The starting design is a 93-residue minibinder that lays its second and third helices, and the loop between them, across a largely helical face of its target, a resolvase/invertase-type recombinase catalytic domain-containing protein.

Target sequence: MTDILGYARVSTQQQDLDSQRHRLTKAGAIRIFEDVISGKIFDRPGLEELIAYARPNDLLCVVRLDRLGRSLKELLETVEYLKECKIGLMSLEEKIDTSSAAGELVFHAYRQHSCEKVL

Starting design: HSEDEKEYEEIEKRAESLVEKLENNPDLSISAVTKIFIEFLDLVPEAYDEEQDRYLWKYFQRLLKLLQKIAARRGRRESRRRRRRERRRERRQ

Predicted structure:
Amino acid sequence: MTDILGYARVSTQQQDLDSQRHRLTKAGAIRIFEDVISGKIFDRPGLEELIAYARPNDLLCVVRLDRLGRSLKELLETVEYLKECKIGLMSLEEKIDTSSAAGELVFHAYRQHSCEKVL
Amino acid sequence: HSEDEKEYEEIEKRAESLVEKLENNPDLSISAVTKIFIEFLDLVPEAYDEEQDRYLWKYFQRLLKLLQKIAARRGRRESRRRRRRERRRERRQ
């Protein structure tokens, strides 16, 4: 059984958080985890709670991929971690799902790139 | 700083070139598309740089849209081939 778990992140605006909640719920999220981020990159307790709650094959759903990181490097590191935990990723705006052929291509390229850098 | 700005401009120019290559060649193989994406990943800075990251996000999103279009097209082809093979097996039985 696959559950959809929503992840929302804002800097300060409550209205944007409510908008993300609505979109994530409409997409089928059964629970929504949240972070409010200000200033420099900090811990993401909401995301960590989602990962601890999730079961293998659950899907993390965000409205946009930039919700998973302030930087592209942070996004890519987060995506790799989710893969290690066997948690899928969906994005509503980019319309990507890591269980899709597009998602598999992204994971494949990222892992190939990481292997080439290390060895 | 001005040295950072020159490096930033070079990285953005390279990112634009990679995205344009994919945009202008819609019939590229999956292998060629993967290679372009890997070349883009080489542009991602090891150290965090907010300005570089902001610009690279735009190009990354463009690449993702192109990858999704290509993957969706190939997914539909594979589904049609699978159904044809199933129909042929059923007719022989």

Binder helix 2 runs along target L105, V106, A109, Y110 and H113. The loop passes target S71 and K73, and helix 3 stretches from target L72 and L75 to I96, A101 and A102. All structures and outcomes here are computed, not measured.

The predicted affinity of the I38K/Y55V variant, set against the starting design, comes out ahead. On binder helix 2, I38 lies against target A109, Q112 and H113. Lysine keeps the Q112 contact and reaches target E116 to form a salt bridge. Binder position 55, on helix 3, has no lasting target contact with either side chain, so the charge pair is the likelier cause, though it is not tested alone. This variant becomes the incumbent, the design on which further mutations are made.

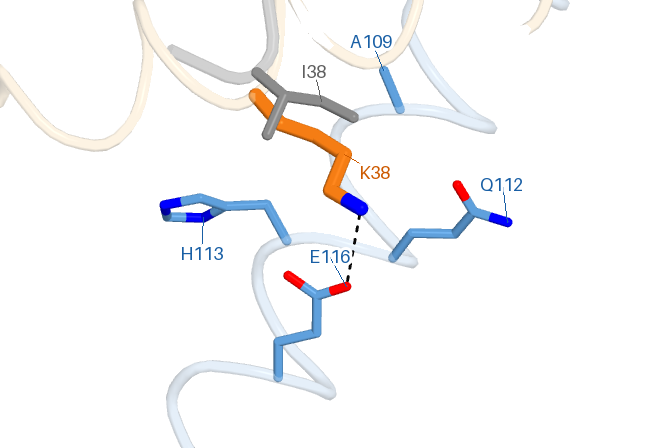
Binder I38K beside target A109, Q112, H113 and E116, with the old side chain gray, the new one orange and target residues blue. Dashes in these pictures mark polar contacts in a single prediction; some don't hold up in repeat predictions, and the text doesn't count them.

With V44I/E46Y, predicted binding stays about where it was. Both positions are in the binder loop. Isoleucine keeps the valine's contacts with target L72 and K73 and adds L76, while tyrosine gives up the glutamate's salt bridges to target K73 and K117 and finds no stable partner. A nonpolar gain may be offsetting an electrostatic loss. The incumbent stays.

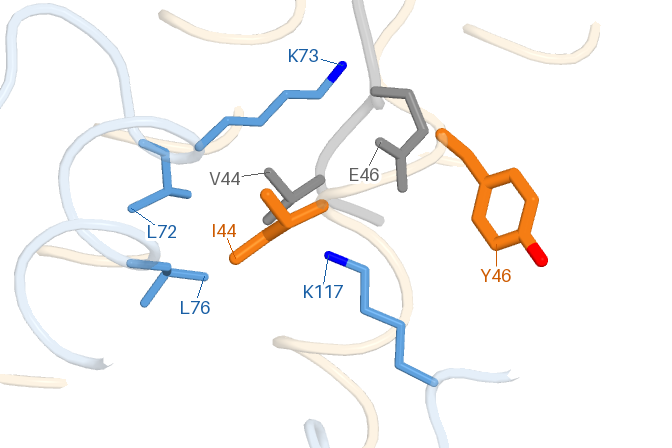
Binder V44I/E46Y with target L72, K73, L76 and K117.

In the F37I/L64K variant, the modelled interaction with the target is weakened. On binder helix 2, isoleucine at 37 trades target V106 for L105. On helix 3, lysine at 64 still touches target I96 and gains a salt bridge to E94, but binder Q61 loses its hydrogen bond to that same glutamate. The new charge pair may not repay the disturbed packing, and neither mutation is kept.

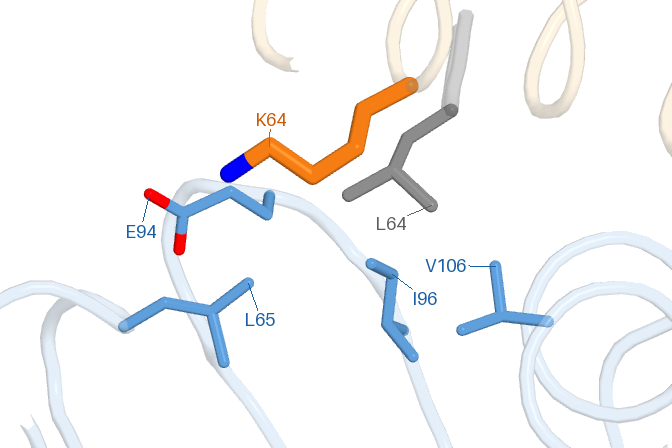
Binder L64K among target L65, E94, I96 and V106.

D42L/D53V/Q61H is predicted to impair binding severely. In the incumbent, binder D42 on helix 2 hydrogen-bonds to target H113, while D53 and Q61 on helix 3 bond to the target's L72 backbone and E94, respectively. Leucine and valine side chains cannot form such bonds, which may matter, but the variant cannot be placed reliably on the target and the blame cannot be divided. It is dropped.

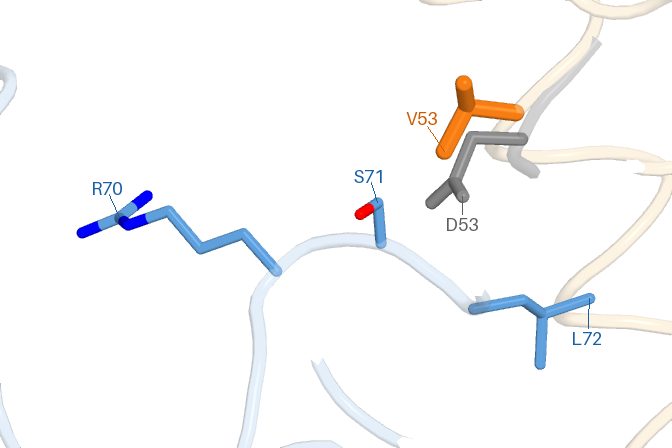
Binder D53V near target R70, S71 and L72.

Given L41F, binding is expected to improve. Leucine at this helix 2 position already sits against target L76, Y110 and H113; phenylalanine holds these and also reaches A109. The larger, flat ring presumably fills the space between the target helices more completely. As a lone mutation it earns the credit, and it joins the incumbent.

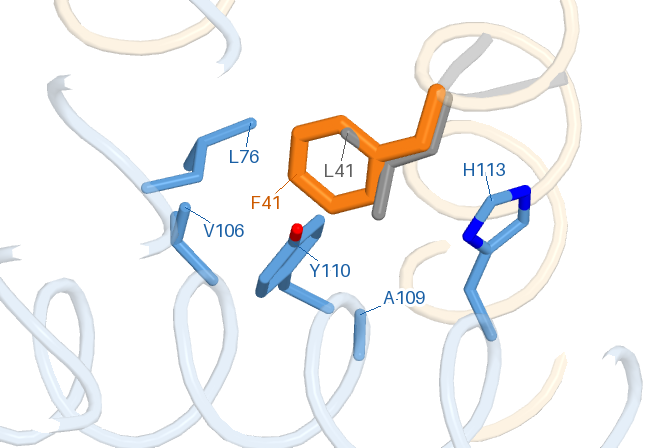
Binder L41F with target L76, A109, Y110 and H113.

Introducing A71L into the binder increases its computed affinity. The alanine, at the far end of the helix 3 contact surface, only grazes target A102, whereas leucine rests on both A101 and A102. These small target side chains probably leave room that a longer nonpolar residue can use. A71L is carried forward.

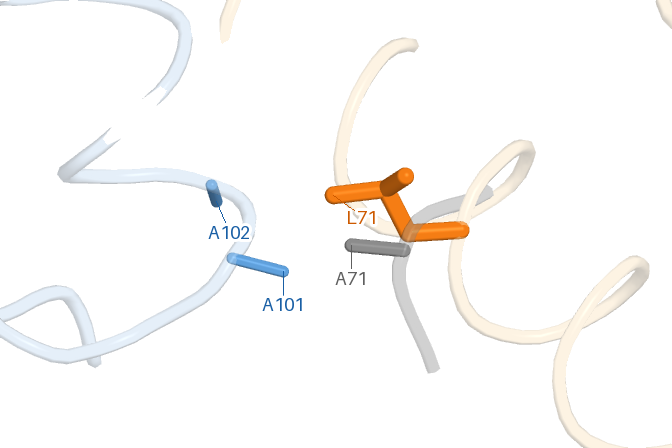
Binder A71L opposite target A101 and A102.

Set against the incumbent, S31K/V33Q/L64Y comes out ahead in predicted affinity. On binder helix 2, position 31 stays clear of the interface and position 33 touches target L105 before and after. The conspicuous change is at binder 64, where leucine by now contacts only target V106. Tyrosine spreads across target I96, A102, G103 and V106, and hydrogen-bonds to S100 and the backbones of D97 and G103. A ring tipped with a hydroxyl seems well matched to a nonpolar patch edged by polar groups, although this variant does not isolate it. Binder Q61 loses its bond to target E94, and all three mutations enter the incumbent.

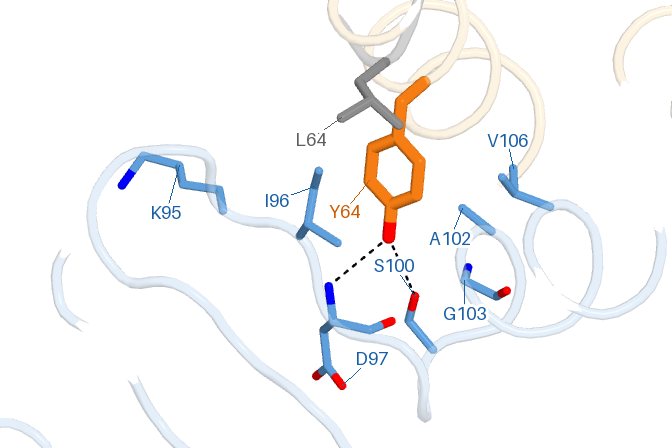
Binder L64Y with target I96, D97, S100, A102, G103 and V106.

For F37M, predicted binding is essentially unchanged. Methionine meets target V106 from helix 2 just as phenylalanine does, suggesting that a flexible nonpolar chain can stand in for the ring here. The incumbent keeps F37.

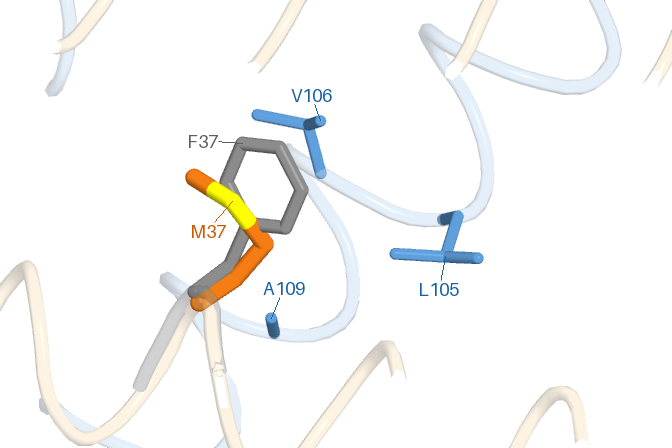
Binder F37M beside target L105, V106 and A109.

In the E46P/Y64F/L67F variant, the computed interaction is weaker. Proline in the binder loop forfeits the salt bridges to target K73 and K117. Phenylalanine at 64 preserves the ring contacts but, lacking the hydroxyl, loses the hydrogen bonds to target D97, S100 and G103. At 67 on helix 3, phenylalanine adds target V106 to the leucine's A102 and L105. The polar losses plausibly outweigh that extra contact, and the variant is set aside.

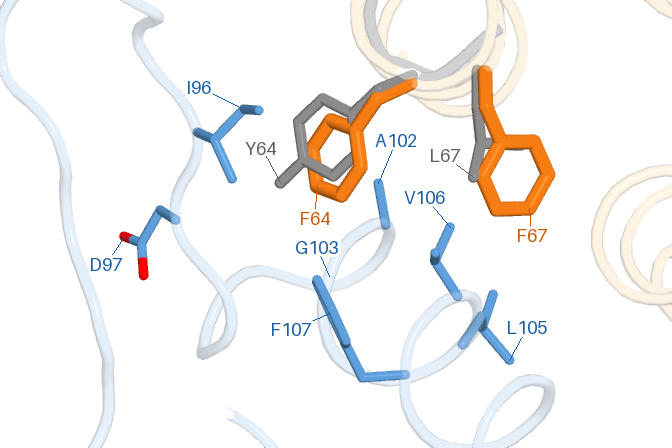
Binder Y64F/L67F with target I96, D97, A102, G103, L105 and V106.

E46G/L56F/L67F is expected to impair binding greatly. Glycine removes the loop's charge pairing with target K73 and K117 and adds flexibility. Helix 3 takes on bulk at 56, where leucine only brushes target L72, and at 67, facing target A102 and L105. No dependable arrangement of the complex emerges, so there are no new contacts to explain the size of the drop. The incumbent stands.

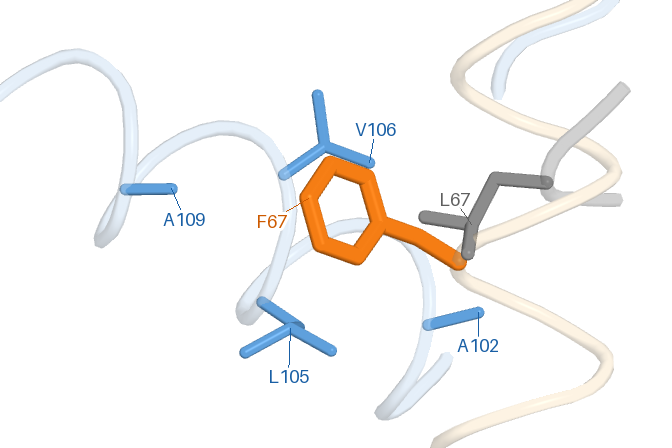
Binder L67F near target A102, L105, V106 and A109.

Given N24A/W57M, modelled binding is about the same. Binder position 24, on helix 1, does not engage the target in either form. On helix 3, W57 covers target L65, L72 and L75, while methionine retains only L72. The contacts do not explain why this costs so little; perhaps L72 is the part that matters. Neither mutation is adopted.

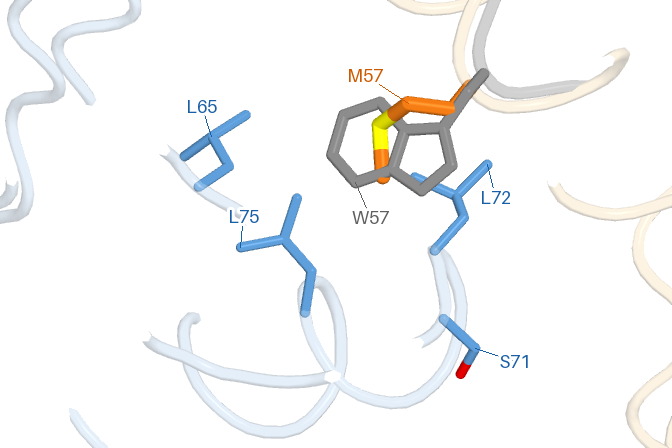
Binder W57M with target L65, S71, L72 and L75.

Introducing Y64E sharply decreases predicted affinity. Glutamate touches only target I96, losing the tyrosine's hydrogen bonds and its contacts with A102, G103 and V106. A carboxylate is costly to strip of water and probably a poor fit for this mostly nonpolar patch. With nothing else mutated, the loss belongs to binder position 64, and tyrosine stays.

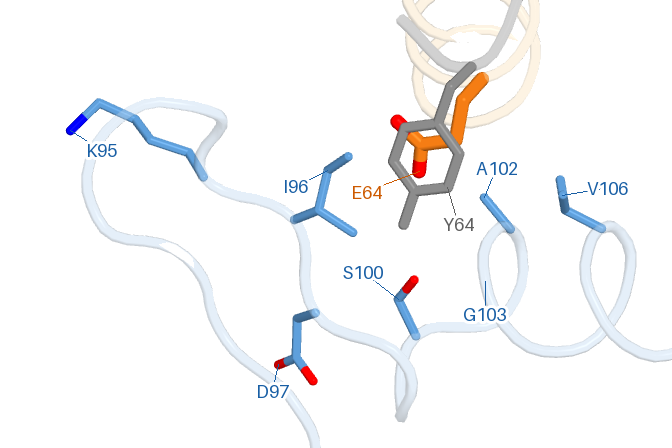
Binder Y64E among target I96, D97, S100, A102, G103 and V106.

The computed affinity of K38R/F41L/Y64M falls far behind the incumbent's. Arginine at 38 reproduces the lysine's contacts, including the salt bridge to target E116. Leucine at 41 lets go of target L76 and A109, and methionine at 64 keeps only I96 and V106, with no hydrogen bonds. Removing the two aromatic side chains is the likely cause, and the variant is discarded.

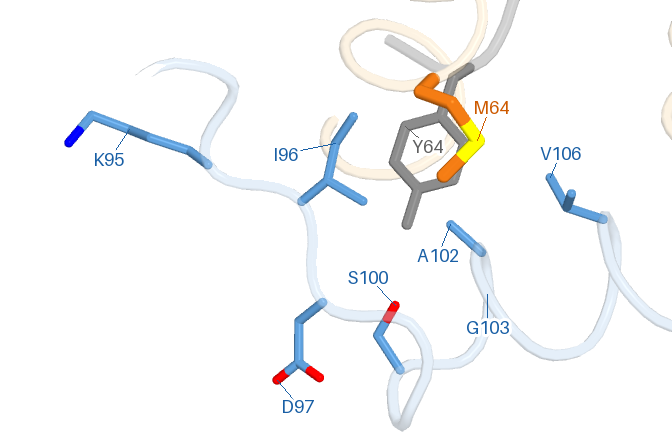
Binder Y64M with target I96, D97, S100, G103 and V106.

With K38R/V44E, predicted binding goes down. Arginine still pairs with target E116, though here without the hydrogen bond to Q112. In the loop, glutamate at 44 lies against target K73 as valine does but forms no salt bridge, and binder E46 loses its own to K73. A second acid so close may unsettle that pairing, but either mutation could contribute. Neither is retained.

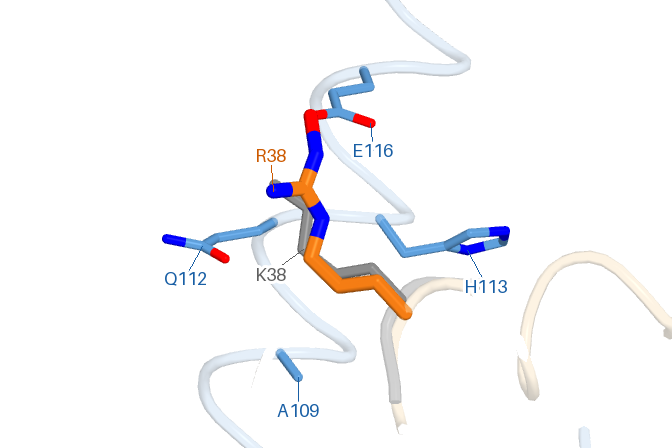
Binder K38R beside target A109, Q112, H113 and E116.

In the F41L variant, the predicted interaction is weakened. This reversion keeps target Y110 and H113 but gives up L76 and A109, and binder Y64 also loses its hold on target G103 and V106. That agrees with the earlier gain from phenylalanine and suggests the ring helps seat the wider interface. F41 remains in the incumbent.

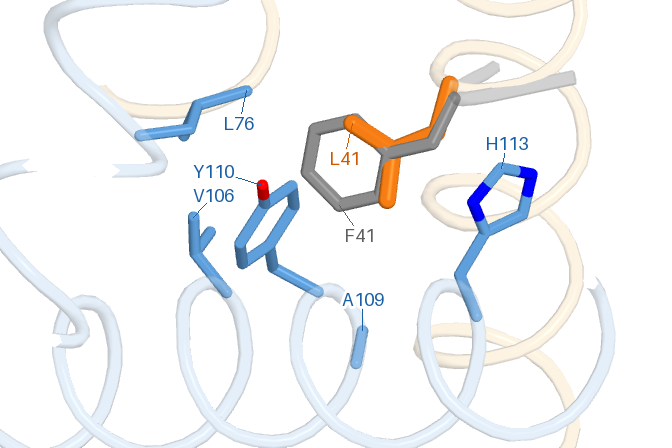
Binder F41L with target L76, A109, Y110 and H113.

D42N/W57F/Y64Q is predicted to impair binding heavily. It alters the binder's hydrogen-bond partner for target H113, shrinks the ring over target L65, L72 and L75, and removes the tyrosine beside target I96 and G103. The modelled complex is too uncertain to read contacts from. Losing the tyrosine fits the other results at 64, but the accompanying mutations may share the blame, and none is kept.

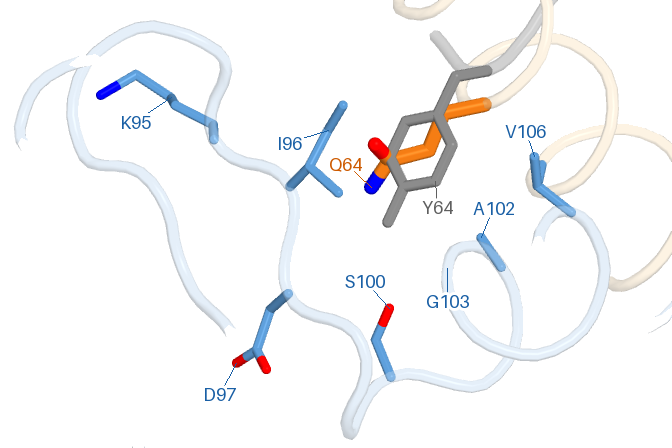
Binder Y64Q near target I96, D97, S100, A102, G103 and V106.

The best design overall is therefore S31K/V33Q/I38K/L41F/Y55V/L64Y/A71L. Its predicted binding is far better than that of the start, and its interface is modelled with confidence.

Final design: HSEDEKEYEEIEKRAESLVEKLENNPDLSIKAQTKIFKEFFDLVPEAYDEEQDRVLWKYFQRLYKLLQKILARRGRRESRRRRRRERRRERRQ

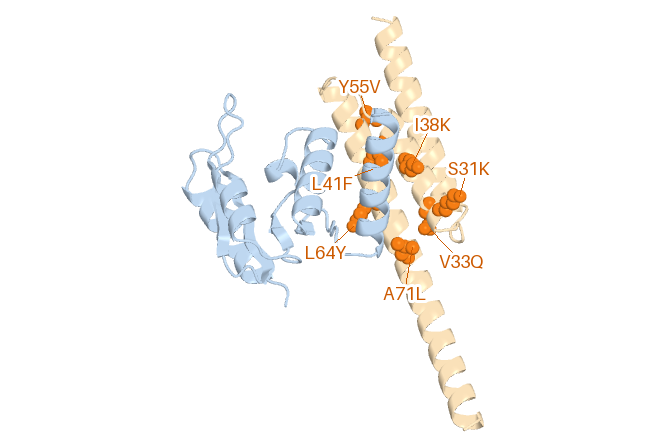
The whole final complex, with the target pale blue, the binder pale orange and side chains that differ from the start as orange spheres.

The predictions favor a binder with two aromatic anchors. Tyrosine at 64 covers target I96, A102, G103 and V106 while hydrogen-bonding to D97, S100 and G103, and phenylalanine at 41 sits among target L76, A109, Y110 and H113. Leucine at binder 71 extends the nonpolar surface over target A101 and A102. On the less direct evidence of combined mutations, they also favor polar partners around this core: lysine at 38 for target E116, glutamate at 46 for target K73 and K117, and aspartates at 42 and 53 for target H113 and the L72 backbone. Binder positions 37 and 57 are more forgiving, each tolerating methionine. The predictions argue against shrinking 41 to leucine or replacing the tyrosine at 64, especially with an acid, and more tentatively against adding an acid at 44 or making those aspartates nonpolar.